# Minibinder design against a clostridial ECF sigma factor

A tryptophan on one of the target's helices was the landmark of this site, with both helices of the starting binder and the loop between them gathered around its ring. The target was an RNA polymerase sigma-70 factor of the ECF subfamily from Clostridia, and the binder was a 67-residue minibinder. Every interface here was a computed model, and every effect on binding was predicted from such models, not measured.

Target sequence: MNMDDREIIELFFGRSEAAVSATEEKYGAYFRYIAGNILGDARDVEECVNDVLATLWRLIPPAAPANFKAYAGRITRNLALKRLEHNSAVKRSGCDLILDELANVLPDSEEDILGTMLLRDTIHKFLSSLPEKKRRIFLRRYWYMSSIADIAADFGMSEGNVRTTLMRLQQDLRKMLAAEGIEVGK

Starting binder: KKINKKLFFRKLYLLLVIAEVAIQNGIKPIPEPVESLFERLFKLAKKTNPKIAEKFEKQFEKFKKKS

Modelled complex:
């Protein structure tokens, strides 16, 4: 398809859906090239290209770019960068939430060197005393930062059973810390 | 994004202790999400309390050599 860019813009202004198909046919490979250089996952690239087409449909009219290719390319780059940042933020947030599950069990002390040594020894004793399956579940959650769903699948357990197991592990850790005289968080 | 300084150092202590246990159980290498989290926590620790941050960083480097 070799439709002129001016003709494509005229289709957008006429509210013809042929504008979208003509744009994808002419510039789809270009959009995928730009998005692919920013996004690593092919599904993300395809979703980004669909977002580009939808965005052009909304902006034209009233946008009337003198250079349609450059205009659409800039939109592609901006949407790919936005998607990349969103993906990174979701990953960081997930790890922080998992770690927070344990952080509230631990003492508030930042500078208690003696408490730090006792805390370390107590956690080692706790984990060493666990049956292997429970120790592996603990590490899958708090060392590998795995989702409840992934742990459930890997251990042949329901998600509810995984959650209950983790909750009881936290409670048992609190009990052991308290038995050692370590002030625990609420 | 407010950072609770006490919770932040608690997270760092927690990760270091779990890392010791993981290595003792033969679990290697350090998972990428955890390594990225350590880097973020160390960066914040240096801004907040450089003395304590240096202590934790030395301990973390020992883990990296053992893993």
């Amino acid at each position: 398809m070799n439709m002129d860019d001016r003709e494509i813009i005229e289709l957008f202004f006429g509210r013809s859906e042929a504008a979208v198909s003509a744009t994808e046919e002419k510039y789809g490979a270009y959009f995928r090239y730009i998005a692919g250089n920013i996004l690593g996952d092919a599904r993300d690239v395809e979703e980004c290209v669909n977002d580009v087409l939808a965005t052009l449909w909304r902006l034209i009219p009233p946008a009337a770019p003198a250079n349609f290719k450059a205009y659409a390319g800039r939109i592609t780059r901006n949407l790919a960068l936005k998607r990349l940042e969103h993906n990174s933020a979701v990953k960081r947030s997930g790890c922080d939430l998992i770690l927070d599950e344990l952080a509230n069990v631990l003492p508030d002390s930042e500078e208690d060197i003696l408490g730090t040594m006792l805390l370390r020894d107590t956690i080692h004793k706790f984990l060493s005393s666990l049956p292997e399956k429970k120790r592996r579940i603990f590490l899958r959650r708090y060392w590998y930062m795995s989702s409840i769903a992934d742990i459930a699948a890997d251990f042949g357990m329901s998600e509810g059973n995984v959650r209950t197991t983790l909750m009881r592990l936290q409670q048992d850790l609190r009990k052991m810390l308290a038995a050692e005289g370590i002030e625990v968080g609420k | 994004k407010k950072i609770n300084k006490k919770l932040f150092f608690r997270k760092l202590y927690l990760l270091l202790v779990i890392a010791e246990v993981a290595i003792q159980n033969g679990i290697k290498p350090i998972p990428e999400p955890v390594e990225s989290l350590f880097e973020r926590l160390f960066k914040l620790a240096k801004k907040t309390n450089p003395k304590i941050a240096e202590k934790f960083e030395k301990q973390f480097e020992k883990f990296k050599k053992k893993s």

Each round altered the parent, meaning the best design up to that point, and was compared with it. Changes were carried forward only when they ranked better.

Round 1. I18M replaced a branched side chain in the binder's first helix that lay against the target's aromatic cluster of F138, Y142 and W143. The variant ranked level with the parent. Methionine still met F138 and W143 but no longer Y142, which suggested that the cluster could accept a different hydrophobic shape of similar size.

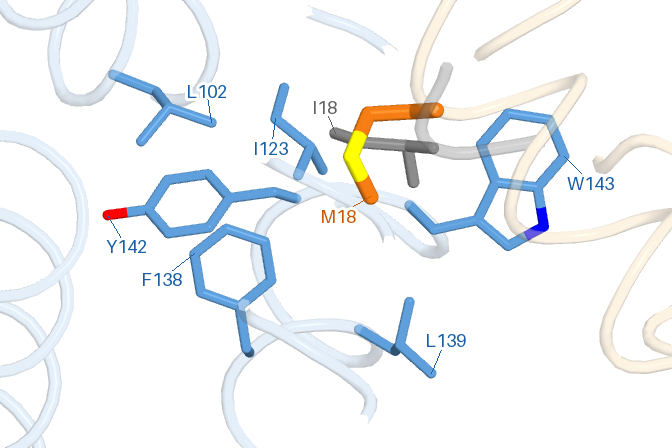
I18M beside target F138, Y142 and W143, with the old side chain in gray, the new one in orange and target residues in blue. Throughout, dashed lines are the polar contacts of just the one model drawn; the discussion ignores those that don't recur across predictions.

Round 2. K11Q/L14Q put two glutamines in the first helix. Binder K11 had rested on target L99 and formed a salt bridge with D100, while binder L14 had sat among target L99, L102 and L106. The pair ranked worse. The variant could not be placed reliably, so its contacts were unknown. A polar amide probably suited the leucine patch poorly, and glutamine could not supply the charge for the bridge, but the two effects were not separated.

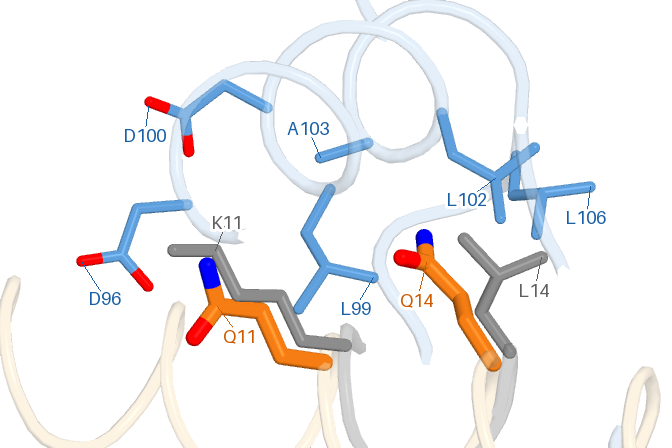
K11Q/L14Q with target L99, D100, L102 and L106.

Round 3. T48E added a negative charge in the second helix, where the threonine had no consistent contact with the target. The ranking hardly moved. Glutamate found no partner either, as might be expected away from the interface. Elsewhere, binder F9 slipped off target E110 at no evident cost.

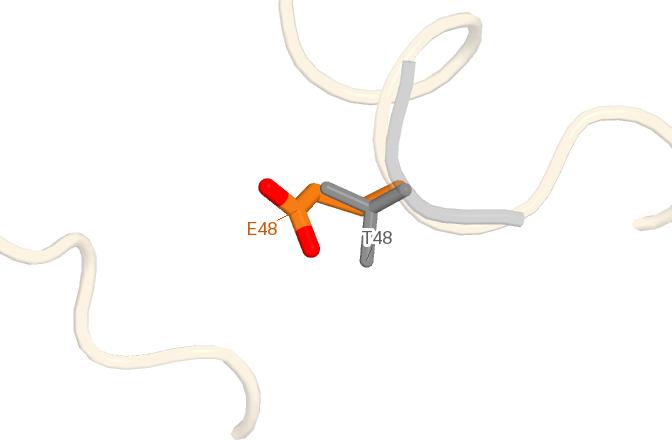
T48E, with no target residue near enough to be drawn.

Round 4. V17D exchanged a valine lying against target R120 and I123 for an aspartate. This design ranked worse than the parent, and its bound position was too uncertain to read. Although an acid might seem a good match for R120, the likelier effect was to bury a charge beside I123 and give up nonpolar packing.

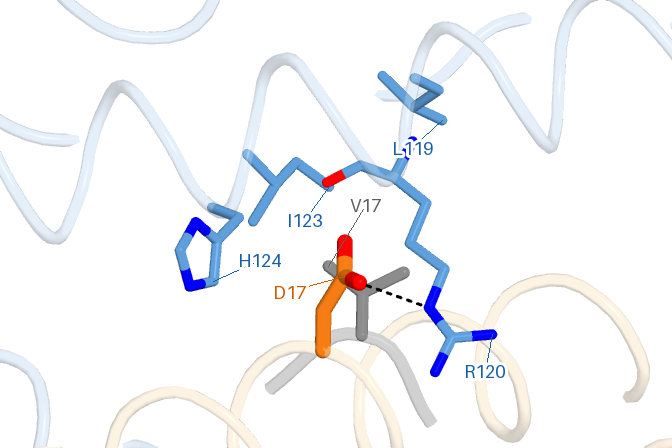
V17D among target L119, R120, I123 and H124.

Round 5. Q24S shortened a first-helix side chain that had hydrogen-bonded to target H124. It ranked about the same. Serine made no lasting contact, so the bond appeared to be worth little, as is common when water can serve both partners equally well.

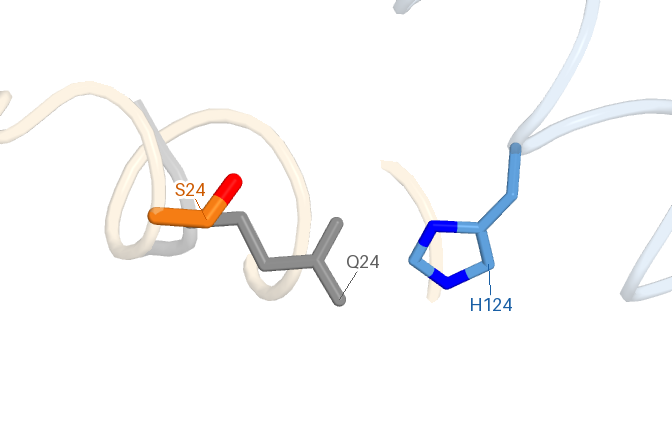
Q24S next to target H124.

Round 6. F9Y/Q24K added a hydroxyl to the ring that had leaned on target E110 and put a lysine in place of the glutamine bonded to target H124. Variant and parent ranked alike. The tyrosine had no stable partner and the lysine only grazed H124. Together with rounds 3 and 5, this suggested that both original contacts were dispensable.

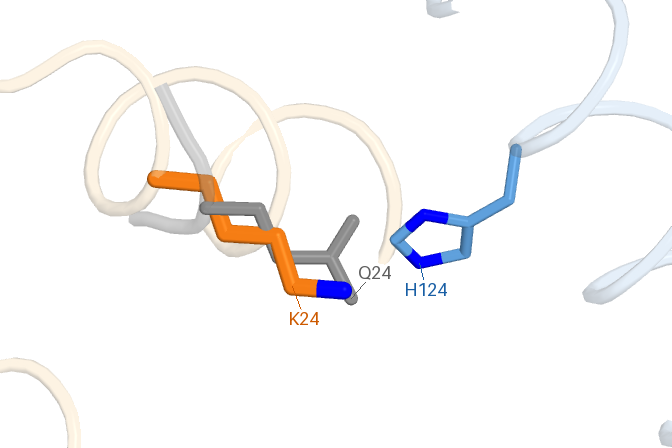
Q24K next to target H124.

Round 7. A22E placed a glutamate where a small alanine had been tucked against target W143. The change ranked worse. No trustworthy model of the complex emerged, but a plausible reason was that a space suited to a methyl group offered neither room nor enough water for a long, charged side chain.

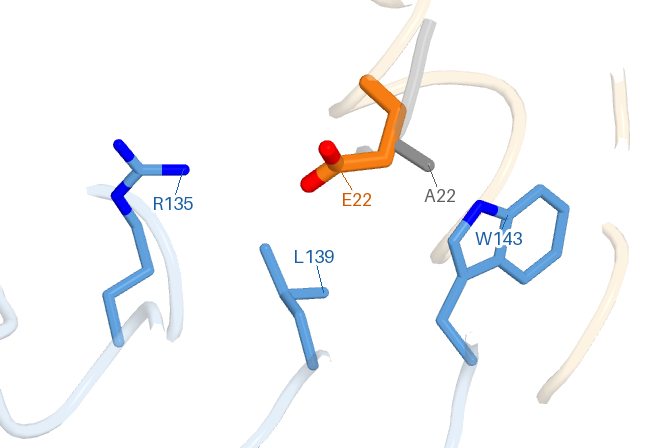
A22E with target R135, L139 and W143.

Round 8. V21F enlarged a first-helix residue that had touched target H124 and L127. It ranked far better and became the parent. The phenylalanine kept both contacts and extended to target S128 and R135. Binder Y13 also gained target G115, and a hydrogen bond involving backbone linked binder V17 to target H124, while binder F9 and L15 let go of target E110 and L99, respectively. The ring probably filled a hollow that valine had left partly empty.

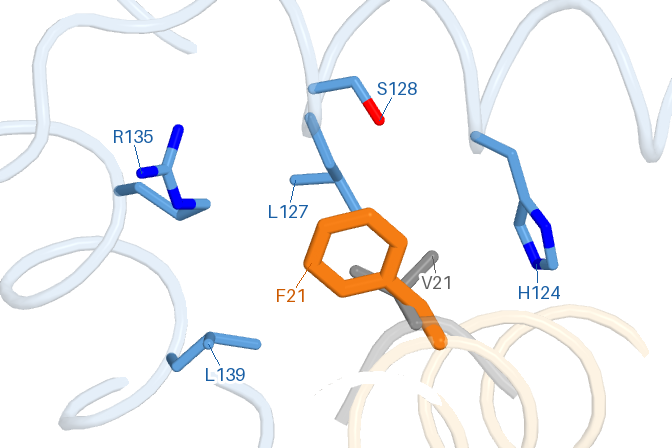
V21F with target H124, L127, S128 and R135.

Round 9. R10K swapped one positive residue for another at a position that, in this parent, lay against target L106, D108 and L114. The result ranked no better or worse, and arginine stayed. Lysine touched target A103, L106 and D108, with a hydrogen bond to the L106 backbone and a salt bridge to D108. These polar contacts brought no predicted gain, perhaps because either long cation suited this acidic loop.

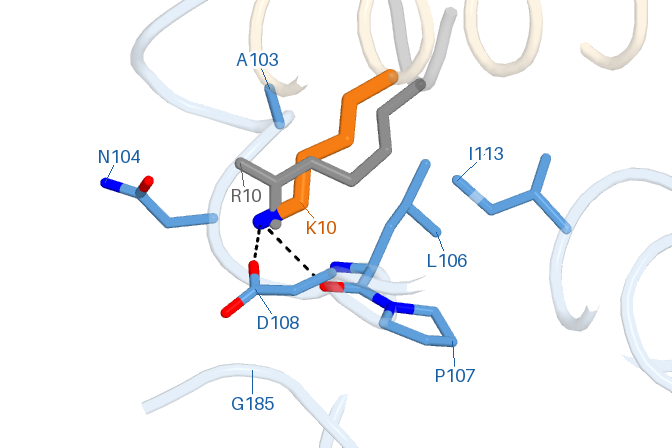
R10K near target A103, L106, P107 and D108.

Round 10. I18L/P33K altered both helices. Binder I18 had been in contact with target F138 and W143, and binder P33, early in the second helix, with target K91. The combination ranked better, and both changes were kept. L18 lay against target Y142 and W143, and K33 against target C95 and M145. Binder L37 also reached C95, binder L15 regained target L99, and binder K11 formed a salt bridge with target D96, although a few other contacts lapsed. Leucine favors helices more than isoleucine does, and lysine may have let the second helix settle differently, but neither change was tested alone.

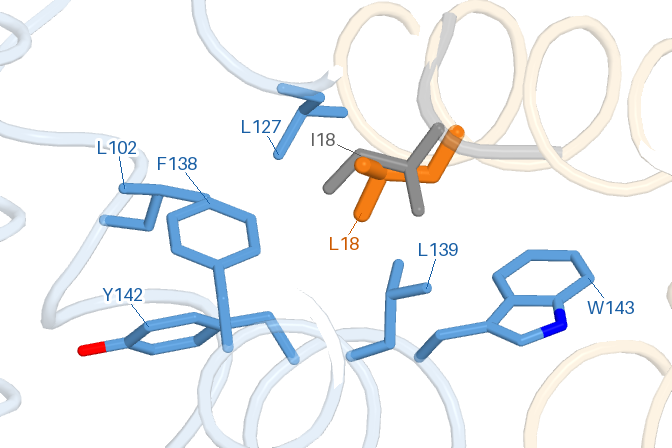
I18L with target F138, L139, Y142 and W143.

Round 11. I30H introduced a histidine into the binder's connecting loop, where isoleucine had rested on target W143. The design ranked far worse. Histidine held no steady contact, and neighboring binder P31 came off W143 as well. Binder L14 also lost target L99, and a new backbone hydrogen bond between binder K28 and target Y144 did not compensate. The loop seemed to need a nonpolar side chain to hold it over the tryptophan.

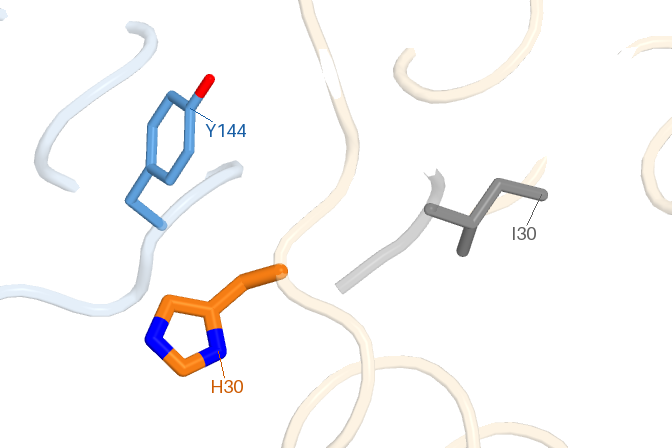
I30H near target Y144, with the old binder laid onto the new pose.

Round 12. L41F enlarged a second-helix leucine that had only brushed target D96 and L99. Its rank was essentially unchanged. The ring made fuller contact with L99, while the salt bridge between binder K11 and target D96 disappeared. The two effects may have cancelled, or both may have been small.

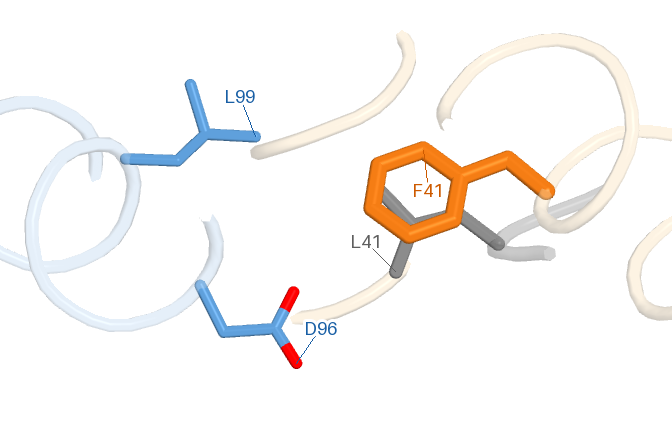
L41F beside target D96 and L99.

Round 13. R40P put a proline within the second helix, replacing an arginine that had formed a salt bridge with target D96. This ranked far worse than the parent. Proline did not engage the target, and binder L14 lost touch with target A103 and L106. Because proline lacks the backbone hydrogen that a helix needs, distortion of the binder may have mattered as much as the missing bridge.

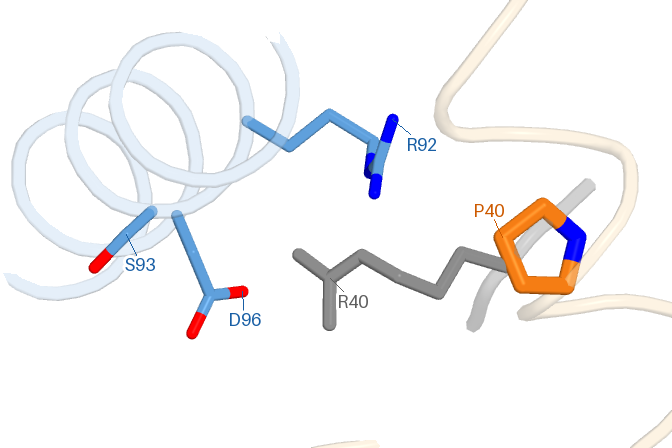
R40P with target R92, S93 and D96.

Round 14. F9I replaced the phenylalanine, which in the current parent again leaned on target E110, with a smaller aliphatic residue. The variant ranked better and took over as parent. Isoleucine itself barely reached target L114. Binder F8 gained target S88, binder I52 and F56 left L114, and binder K11 came close to the like charge of target R92. These contacts did not explain the gain, and simply leaving E110 had not helped in rounds 3 or 6.

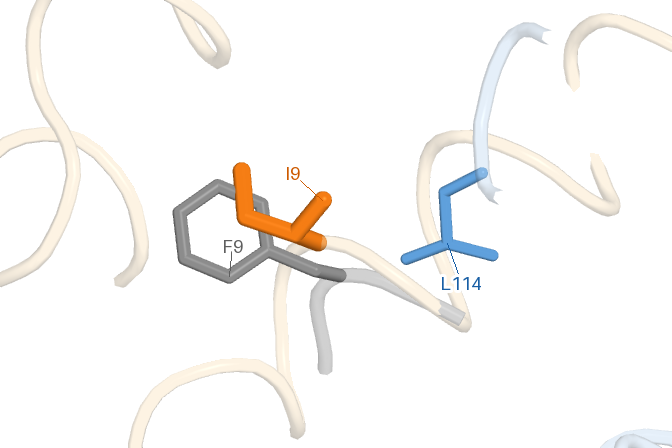
F9I near target L114, with the old binder laid onto the new pose.

Round 15. K11L/F21V removed a charge and restored the original valine. Binder K11 had touched target L99, paired with D100 and sat near R92, while binder F21 had met target H124, L127 and R135. The double change ranked far worse. The binder shifted on the target, with L11 against L99 and L102 and V21 touching only L127. Binder R10 lost its hydrogen bonds to the backbone of target A103 and L106. Round 8 made loss of the ring a likely cause, though a contribution from K11L could not be excluded.

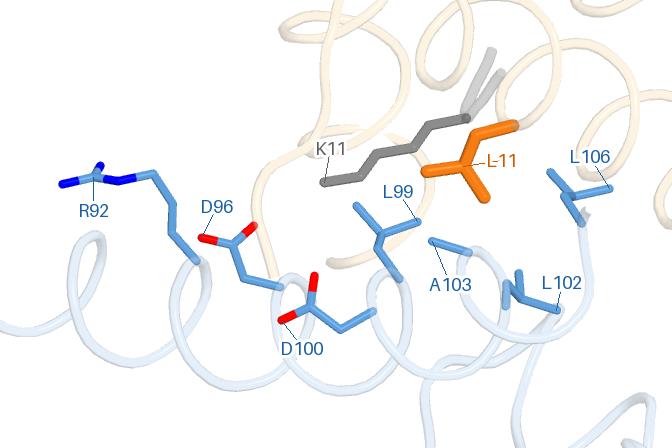
K11L with target R92, L99, D100 and L102.

The best design overall came from round 14 and carried F9I/I18L/V21F/P33K. It ranked far better than the starting binder, and its interface was predicted with confidence.

Final binder: KKINKKLFIRKLYLLLVLAEFAIQNGIKPIPEKVESLFERLFKLAKKTNPKIAEKFEKQFEKFKKKS

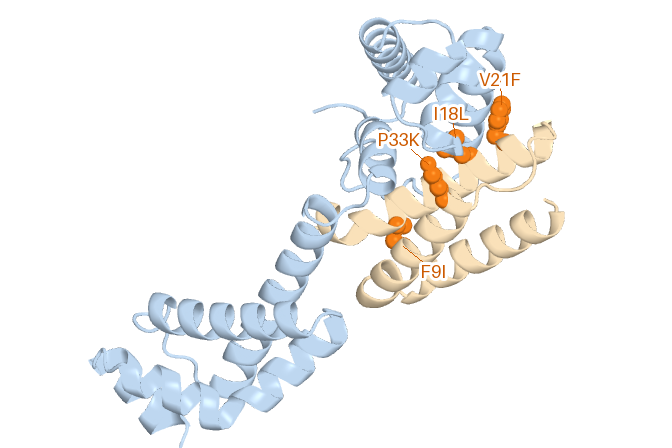
The whole final complex, with the target in pale blue, the binder in pale orange and the side chains that differ from the start as orange spheres.

The predictions favored a continuous nonpolar face on the binder's first helix. It ran from L14 and L15 on the target's leucine patch around L99, through V17 on target I123, to L18, A19 and A22 on target W143. The clearest gain came from a large aromatic side chain at binder position 21, spanning target H124, L127 and R135. Position 18 accepted several medium-sized hydrophobic residues, and the loop did best with nonpolar I30 covering the tryptophan alongside P31. Leucine at 18 and lysine at 33 were favored as a pair, and isoleucine at 9 for no clear structural reason.

Around that core, the favored models matched charges: binder R10, K11 and R40 faced target D108, D100 and D96, respectively, and binder E20 faced target R120. Lysine served equally well at position 10, and the changes tried at 24, 41 and 48 made little difference. The predictions argued against acids at 17 or 22, glutamines at 11 and 14 together, histidine at 30, proline at 40 within the helix, and a return to valine at 21.